User: The target is the sulfur carrier protein ThiS from Bacteroidota: MKLLLNGEPIVHGDGEATLSGMLKSQKIQASRGIAIAINDEVIPKNHWEDHALKENDQILIIKATQGG
The starting antibody Fv, numbered sequentially along each chain, is: VH: QVQLVESGGGVVQPGGSLRLSCAASGFTFSSSDMHWVRQVPGKGLEWVAIIRYPRGRKYYADSVQGRFTISRDNSKKTLFLRMNSLRAEDTAVYYCAKDLPDSPAIGYWGQGTLVTVSS VL: DIQMTQSPSTLSASVGDRVTITCRASQGVVNVLAWYQQKPGKAPKLLIYKASSLESGVPSRFSGSGSGTEFTLTITSLQPEDFATYYCQQYLWGYTFGQGTKVEIK

Structure prediction before any mutation:
């Protein structure tokens, strides 16, 4: 399936068609201080494993860490 | 009209076990994320657990991990919380809760059931 | 864990007052924040989600604002039914409630 990741086209063909599956295939570590939006909606961490991706989803990885 | 009705609360000794139930109606239960949230009387709220749909993935607060089990029976539209190895600090009103249909925020709450852990 | 700190802990106000409650997160939560109202002996009731989205059936005198680490719940004209305890909650990484703000009659 075709996706946009931080504005760049990617193709996700292997593994699960979920947000966590896409992160794994792109070798993106789920660390504290990041948030992920799909089509302008921020997805809670506990939803990543079951959030189904759709063709042409716009995925934005946001740095949510605050330094004080 | 979403309705959530908890039952199974009571008094139990430390180290004991208890199972809470939540009867759900007014929505498609099998397509809903469900939570348990607790509140020590006169104190604030503490999230306990979530069970996700459709795969039934479960997540727990650190304070209950390994002792509590959230589960669901979609055919009976019932949510459960099995509590083992109970401690005094588990004394609280336990709320059954449901996410909004179109957002992962908790939108609907039951009236709660009281669990008291005392010797 | 993301810590949520509300201020003030208790607020005395009169009917008609403008009331402001603040909530500070120990880490950024973008807009993944909710506000709840709870009256004694009752379950919490959702007021606001996504920091500023008003839940259906909630009066328009309630509003939410903020993002990142600082959030505000505002009641523009306090009514008798608004004397209650208010909780913020982040739901980005786990689920963490603030300690609550009790709004009392002056």
């Amino acid at each position: 399936m075709k996706l946009l990741l931080n504005g760049e086209p990617i193709v996700h063909g292997d593994g699960e068609a979920t947000l966590s599956g896409m992160l794994k295939s792109q070798k993106i570590q789920a660390s504290r201080g990041i948030a992920i939006a799909i089509n302008d909606e921020v997805i809670p961490k506990n939803h990543w494993e079951d959030h189904a991706l759709k063709e042409n989803d716009q995925i934005l990885i946001i740095k949510a860490t605050q330094g004080g | 009209q979403v309705q959530l009705v908890e039952s199974g609360g009571g008094v139990v000794q430390p180290g004991g076990s208890l199972r809470l139930s939540c009867a759900a109606s007014g929505f498609t239960f099998s397509s809903s994320d469900m939570h348990w949230v607790r509140q020590v009387p006169g104190k604030g709220l503490e999230w306990v657990a979530i069970i996700r749909y459709p795969r039934g993935r479960k997540y727990y607060a650190d304070s209950v991990q390994g002792r509590f089990t959230i589960s669901r029976d979609n055919s009976k539209k019932t949510l459960f919380l099995r509590m083992n190895s109970l401690r005094a600090e588990d004394t609280a009103v336990y709320y059954c809760a449901k996410d909004l249909p179109d957002s992962p925020a908790i939108g609907y709450w039951g009236q709660g059931t009281l669990v008291t852990v005392s010797s | 864990d993301i810590q949520m700190t509300q201020s003030p802990s208790t607020l005395s106000a009169s009917v008609g007052d403008r009331v402001t409650i603040t909530c500070r997160a120990s880490q950024g939560v973008v807009n993944v924040l909710a506000w709840y109202q709870q009256k004694p002996g009752k379950a919490p009731k959702l007021l606001i989600y996504k920091a500023s989205s008003l839940e259906s059936g909630v009066p328009s005198r309630f509003s939410g604002s903020g993002s990142g680490t600082e959030f505000t719940l505002t009641i523009t004209s306090l009514q008798p039914e608004d004397f209650a305890t208010y909780y913020c909650q982040q739901y980005l990484w786990g689920y963490t409630f603030g300690q609550g703000t009790k709004v009392e009659i002056k």

Reply: Every structure and effect I describe is computed from a structure prediction model's assessment of the interface, not measured.

User: I'm tempted to drop leucine in place of heavy Arg52 with serine in place of heavy Pro104. Would I miss a better binder?

Reply: No, drop the pair; predicted binding declines. Arg52, in CDR-H2, hydrogen-bonds to the target's His47 and forms a salt bridge with its Asp50, whereas leucine only rests against His47. In CDR-H3, serine keeps proline's contact with target Pro44 but loses His47. The missing polar contacts probably matter, though either substitution could be responsible.

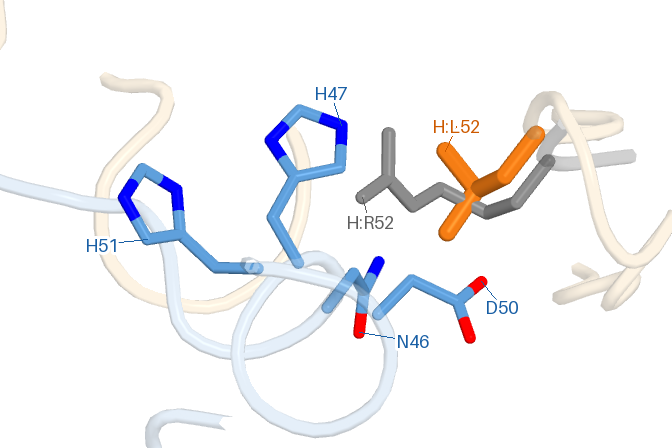
Leucine in place of heavy Arg52 near target His47 and Asp50, with the old side chain gray, the new one orange and target residues blue. These views use one predicted model apiece and draw its polar contacts as dashes; the description keeps to bonds found in a majority of the models.

User: Before I order leucine in place of light Trp93, does it hurt binding?

Reply: Yes, predicted binding suffers. This CDR-L3 tryptophan lies against the target's Ser31, Arg32 and Lys45. With leucine the model cannot place the antibody confidently, so there are no reliable new contacts to explain the decline.

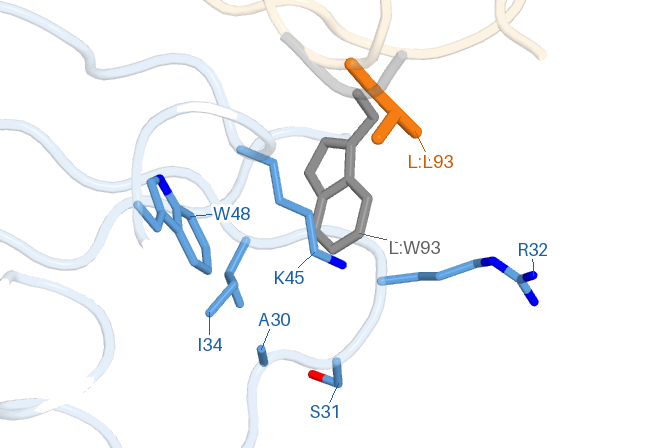
Leucine in place of light Trp93, with target Ser31, Arg32 and Lys45.

User: Does isoleucine in place of light Val30, with phenylalanine in place of light Tyr95, compromise recognition?

Reply: Yes, severely, in the prediction. Val30 in CDR-L1 touches target Val42, and Tyr95 in CDR-L3 grazes target Asn46 and His47. Adding a carbon and removing a hydroxyl look conservative, but the variant's pose is too uncertain to show which does the damage.

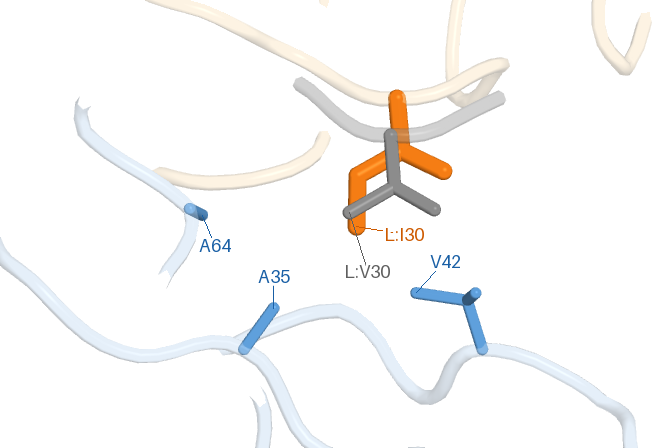
Isoleucine in place of light Val30, with target Ala35, Val42 and Ala64.

User: Would skipping glutamate in place of heavy Ile50 mean missing a better binder?

Reply: Yes, keep it; it is predicted to bind better and becomes the working design. Isoleucine in CDR-H2 only brushes the target's Asn46 and His47, while glutamate hydrogen-bonds to both. Heavy Pro104 loses its contact with His47. A polar side chain plausibly suits these polar neighbours better than a hydrocarbon does.

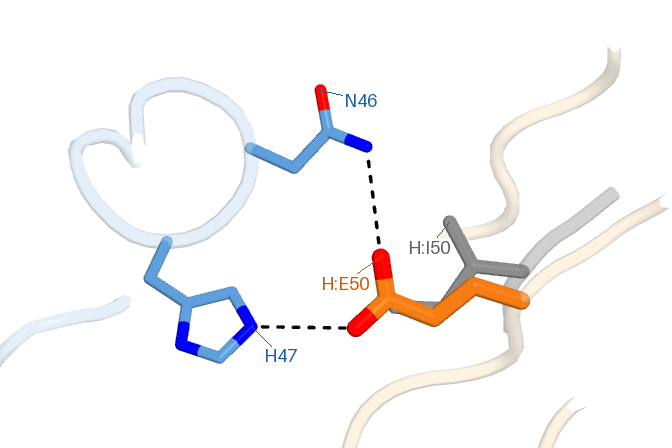
Glutamate in place of heavy Ile50, with target Asn46 and His47.

User: Before histidine in place of light Lys50 goes on the order sheet, does it hurt binding?

Reply: Yes, modelled binding weakens. The CDR-L2 lysine forms a salt bridge with target Glu41, and histidine makes no lasting contact. Being shorter and mostly uncharged, it is probably a poor partner for that carboxylate.

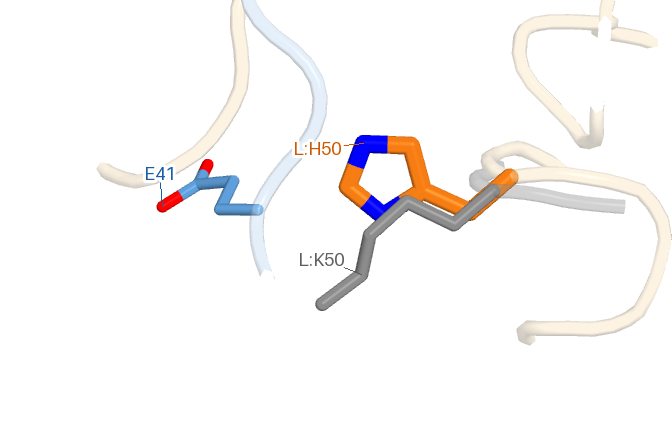
Histidine in place of light Lys50, with target Glu41.

User: Does asparagine in place of heavy Glu50 compromise recognition?

Reply: No, predicted recognition is about the same, and glutamate stays. Asparagine gives up the hydrogen bonds to target Asn46 and His47 and merely skims Asn46, while heavy Pro104 regains His47. So glutamate's advantage over isoleucine may owe more to general polarity than to those particular bonds.

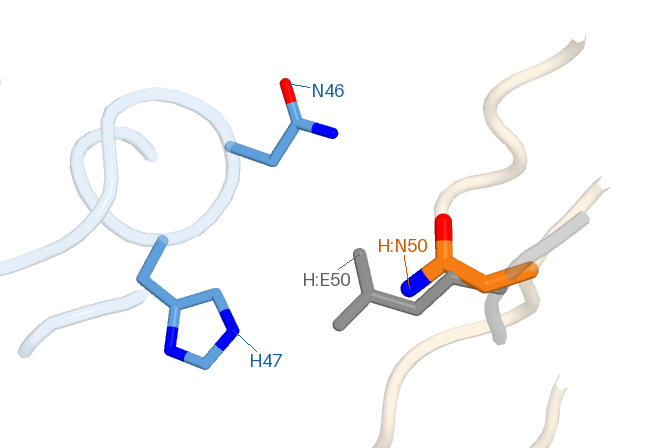
Asparagine in place of heavy Glu50, with target Asn46 and His47.

User: If I drop lysine in place of heavy Arg55, do I miss a better binder?

Reply: No, it is expected to bind about the same. Arg55, in CDR-H2, starts out with salt bridges to target Glu16 and Asp50, but in the working design it only grazes Thr18, Glu49 and Asp50. Lysine just reaches Glu16. A few contacts slip elsewhere without evident cost, and arginine stays.

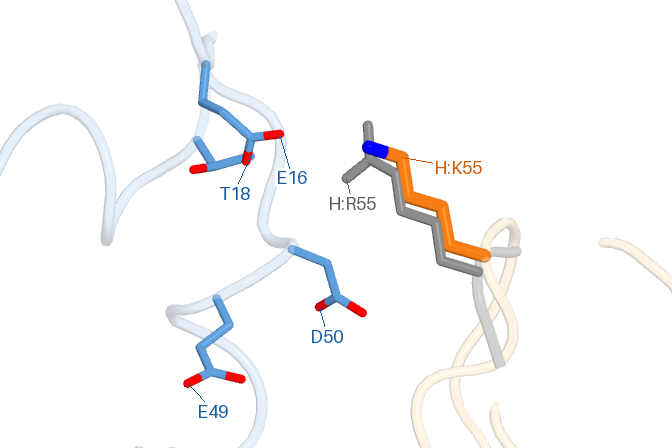
Lysine in place of heavy Arg55, with target Glu16, Thr18, Glu49 and Asp50.

User: Before I order isoleucine in place of light Tyr91 with asparagine in place of light Trp93, does the pair hurt binding?

Reply: Yes, predicted binding suffers. Either residue at 91, in CDR-L3, only brushes target Pro44. Trp93 covers the target's Ser31, Arg32 and Lys45 and here hydrogen-bonds to its Ile34 backbone; asparagine retains only Lys45. Light Tyr95 gains contacts, while heavy Glu50 loses its bond to target Asn46. The smaller footprint at 93 may go uncompensated, but the substitutions are not separated.

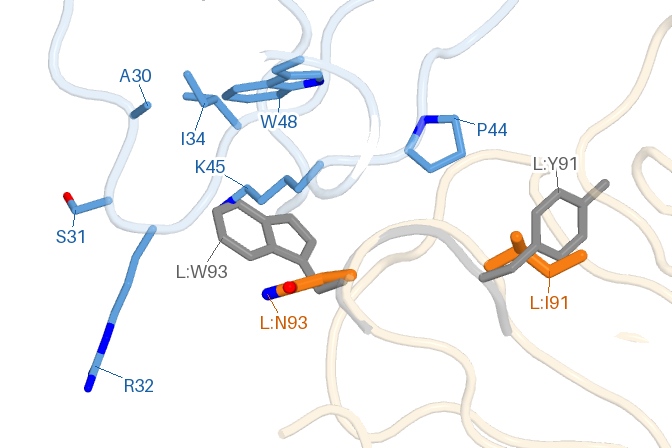
Asparagine in place of light Trp93 and isoleucine in place of light Tyr91, with target Arg32, Ile34, Pro44 and Lys45.

User: Does threonine in place of light Val32, with aspartate in place of light Trp93, compromise recognition?

Reply: No, predicted recognition improves, and this pair joins the working design. Threonine in CDR-L1 preserves valine's contact with target Val42. Aspartate gives up tryptophan's broad coverage but forms a salt bridge with target Lys45. Light Val30 also reaches target Ile62, and light Tyr95 hydrogen-bonds to target His47. Charge pairing could supply what neutral leucine and asparagine cannot, although threonine may share the credit.

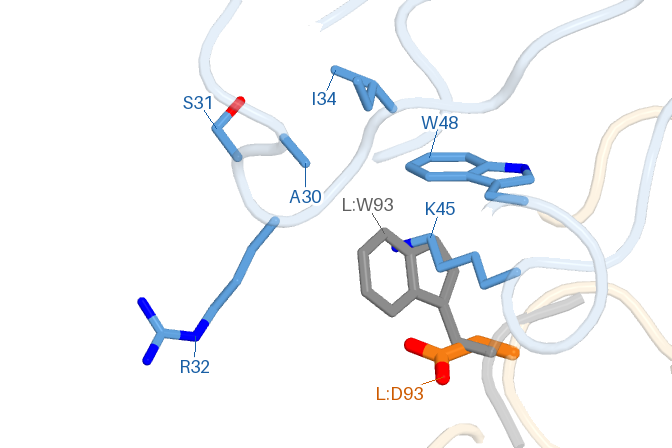
Aspartate in place of light Trp93, with target Ser31, Arg32 and Lys45.

User: I'm inclined to drop serine in place of light Val30. Would I lose a better binder?

Reply: No, drop it; predicted binding declines. Valine nestles against the target's Val42 and Ile62, whereas serine hardly touches Ala35 and Val42. It is probably too small and polar for this hydrophobic patch.

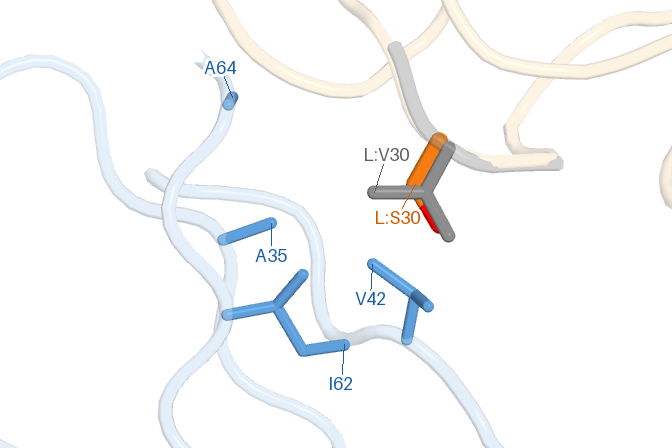
Serine in place of light Val30, with target Ala35, Val42 and Ile62.

User: Before I order leucine in place of light Tyr91, does it hurt binding?

Reply: No, it is essentially neutral in the model, so tyrosine stays. Both sit at the edge of target Pro44, and light Tyr95 picks up packing with target Pro44 and Asn46. The aromatic ring at 91 seems dispensable in this pose.

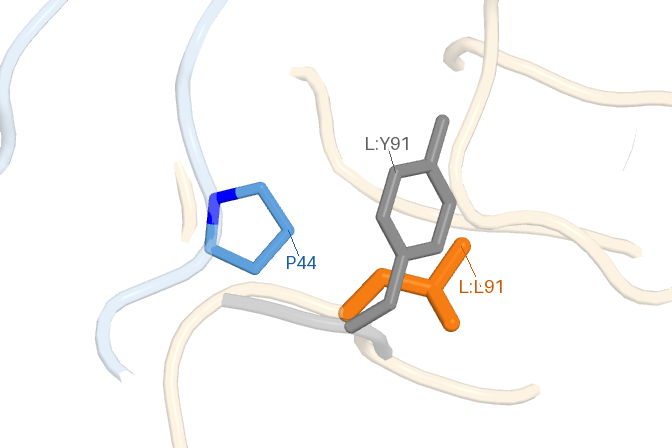
Leucine in place of light Tyr91, with target Pro44.

User: Does phenylalanine in place of heavy Tyr59, with glycine in place of light Tyr91, compromise recognition?

Reply: Yes, predicted recognition falls sharply. In CDR-H2, phenylalanine still leans on target Asn46 but loses tyrosine's hydrogen bond to that residue's backbone. Glycine, like tyrosine, makes only marginal contact with target Pro44. Elsewhere, heavy Glu50 loses target Asn46, light Val30 loses target Ile62, and light Asp93 loses its salt bridge. Glycine may loosen CDR-L3, but its effect is not isolated.

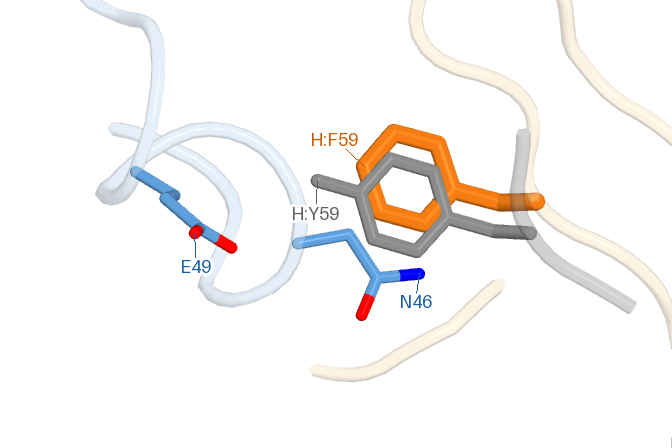
Phenylalanine in place of heavy Tyr59, with target Asn46 and Glu49.

User: Would dropping tyrosine in place of heavy Arg55 with methionine in place of heavy Ser103 cost me a better binder?

Reply: No, predicted binding is about level, and neither is carried forward. Tyrosine settles against target Asp50, which arginine only grazes, while methionine in CDR-H3 stays as marginal to target Glu41 as serine. Heavy Tyr59 gains a hydrogen bond to target Glu49, and light Tyr95 loses its bond to target His47, so the changes may cancel.

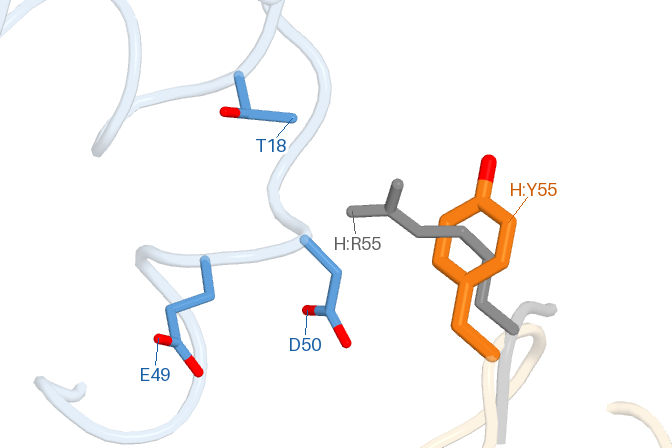
Tyrosine in place of heavy Arg55, with target Thr18, Glu49 and Asp50.

User: Before I list isoleucine in place of light Val29, does it hurt binding?

Reply: No, the predicted effect is essentially neutral, and valine stays. This CDR-L1 valine scarcely reaches target Ala64, and isoleucine has no consistent target contact, so there appears to be little to lose.

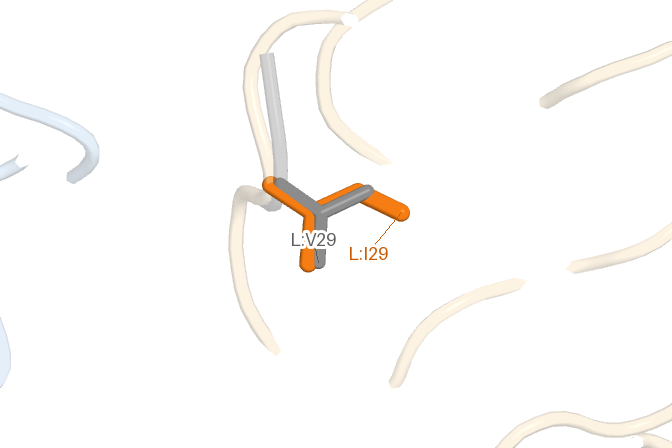
Isoleucine in place of light Val29, with no target residue close enough to draw.

User: Does methionine in place of heavy Tyr59, with tryptophan in place of light Leu92, compromise recognition?

Reply: No, predicted recognition improves, and both enter the working design. Methionine keeps the packing on target Asn46 without tyrosine's hydrogen bond. In CDR-L3, Leu92 touches target Ala35 and bonds backbone to backbone with target Lys45. Tryptophan keeps those contacts, spreads over the target's Pro44, Lys45 and Trp48, and adds a backbone bond to its Asn46.

The pose shifts too. Heavy Arg57 now bonds to the target's Asn46 backbone, light Tyr91 packs against target Pro44, and light Thr32 moves there from target Val42. Heavy Glu50 loses target Asn46, and light Val30 loses target Ile62. The large ring filling a largely nonpolar surface is a plausible explanation, though neither substitution appears alone.

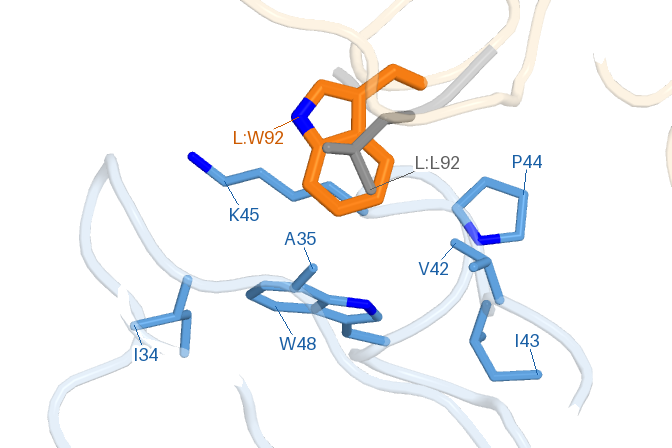
Tryptophan in place of light Leu92, with target Ala35, Pro44, Lys45 and Trp48.

User: If I leave out asparagine in place of heavy Arg57 with leucine in place of light Tyr95, do I miss a better binder?

Reply: No, leave it out; predicted binding drops steeply. Arg57, in CDR-H2, bonds to the target's Asn46 backbone, lies along Glu49 and Asp50, and forms a salt bridge with Glu49. Asparagine engages only Asp50, with a hydrogen bond. Tyr95 packs on target Asn46 and hydrogen-bonds to His47, while leucine holds neither. Light Thr32 and Tyr91 also leave target Pro44. Either substitution could weaken the grip around the target's short helix.

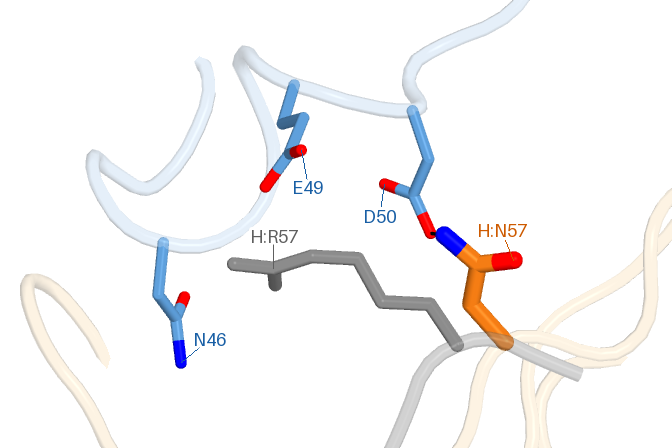
Asparagine in place of heavy Arg57, with target Asn46, Glu49 and Asp50.

User: Before I order phenylalanine in place of light Asn31 with threonine in place of light Tyr95, does the pair hurt binding?

Reply: Yes, modelled binding suffers. Phenylalanine in CDR-L1 contacts target Val42 just as asparagine does, but threonine loses tyrosine's hold on target Asn46 and His47, probably for lack of reach. Heavy Met59 and light Val30 and Thr32 lose packing too, and new heavy-chain contacts with target Glu41 and Asp50 apparently do not compensate. The blame cannot be divided between the two.

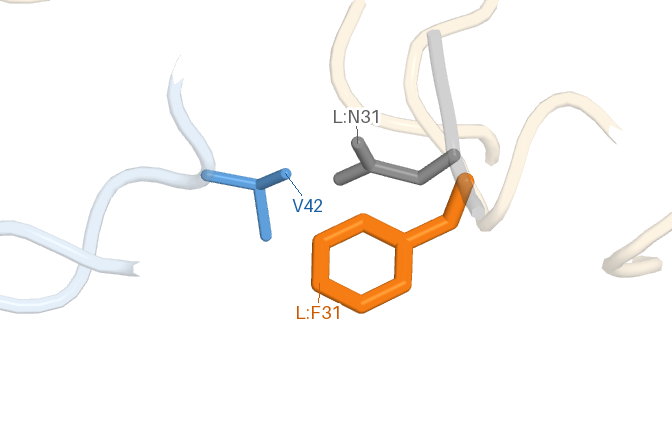
Phenylalanine in place of light Asn31, with target Val42.

User: Does valine in place of heavy Pro104, with lysine in place of light Tyr95, compromise recognition?

Reply: Yes, predicted recognition is far poorer. Valine keeps proline's contact with target Pro44 and adds His47, but lysine finds no steady partner where tyrosine holds target Asn46 and His47. Heavy Met59 comes off target Asn46, and light Thr32 and Tyr91 come off target Pro44. Every round replacing Tyr95 fares worse, which suggests it matters, although each includes another substitution.

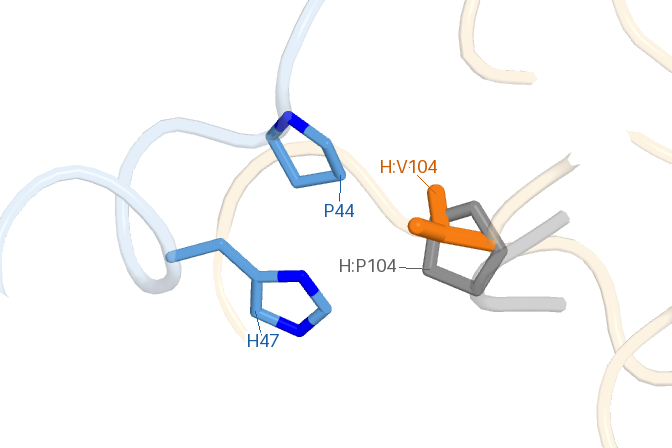
Valine in place of heavy Pro104, with target Pro44 and His47.

User: Which design comes out best, and what does this target want from a binder?

Reply: The best carries heavy Glu50 and Met59 with light Thr32, Trp92 and Asp93. It is predicted to bind far better than the start, with a confidently modelled interface: VH: QVQLVESGGGVVQPGGSLRLSCAASGFTFSSSDMHWVRQVPGKGLEWVAEIRYPRGRKMYADSVQGRFTISRDNSKKTLFLRMNSLRAEDTAVYYCAKDLPDSPAIGYWGQGTLVTVSS VL: DIQMTQSPSTLSASVGDRVTITCRASQGVVNTLAWYQQKPGKAPKLLIYKASSLESGVPSRFSGSGSGTEFTLTITSLQPEDFATYYCQQYWDGYTFGQGTKVEIK

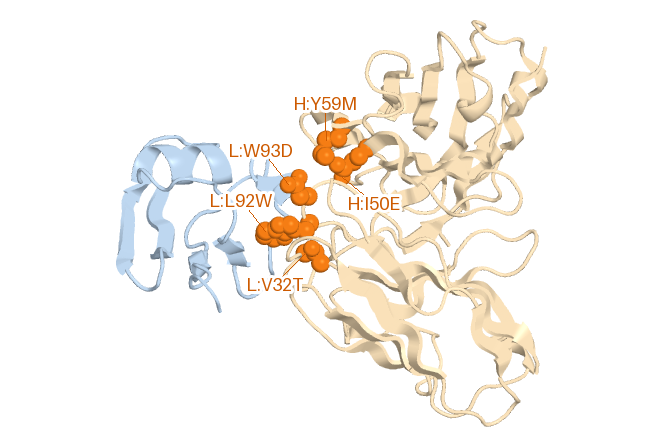
The whole final complex, target pale blue and binder pale orange, with side chains that differ from the start as orange spheres.

The predictions favor a binder centred on the target's stretch from Glu41 to Asp50, including the helix from Lys45 to Trp48. On its nonpolar side, they favor valine at light 30 against target Val42, and tryptophan at light 92 across target Ala35, Pro44 and Trp48. Around target Asn46 and His47, they favor a polar residue at heavy 50, tyrosine at light 95 and methionine at heavy 59. Opposite charges complete the interface: light Lys50 for target Glu41, light Asp93 for target Lys45, and heavy Arg57 and Arg52 for target Glu49 and Asp50.

Heavy 55 and 103 and light 29 look tolerant, and light 91 accepts leucine in the earlier pose. The predictions argue against serine at light 30, histidine at light 50 and leucine at light 93. On the weaker evidence of paired substitutions, they also discourage glycine at light 91 and replacing light Tyr95, heavy Arg52 or heavy Arg57.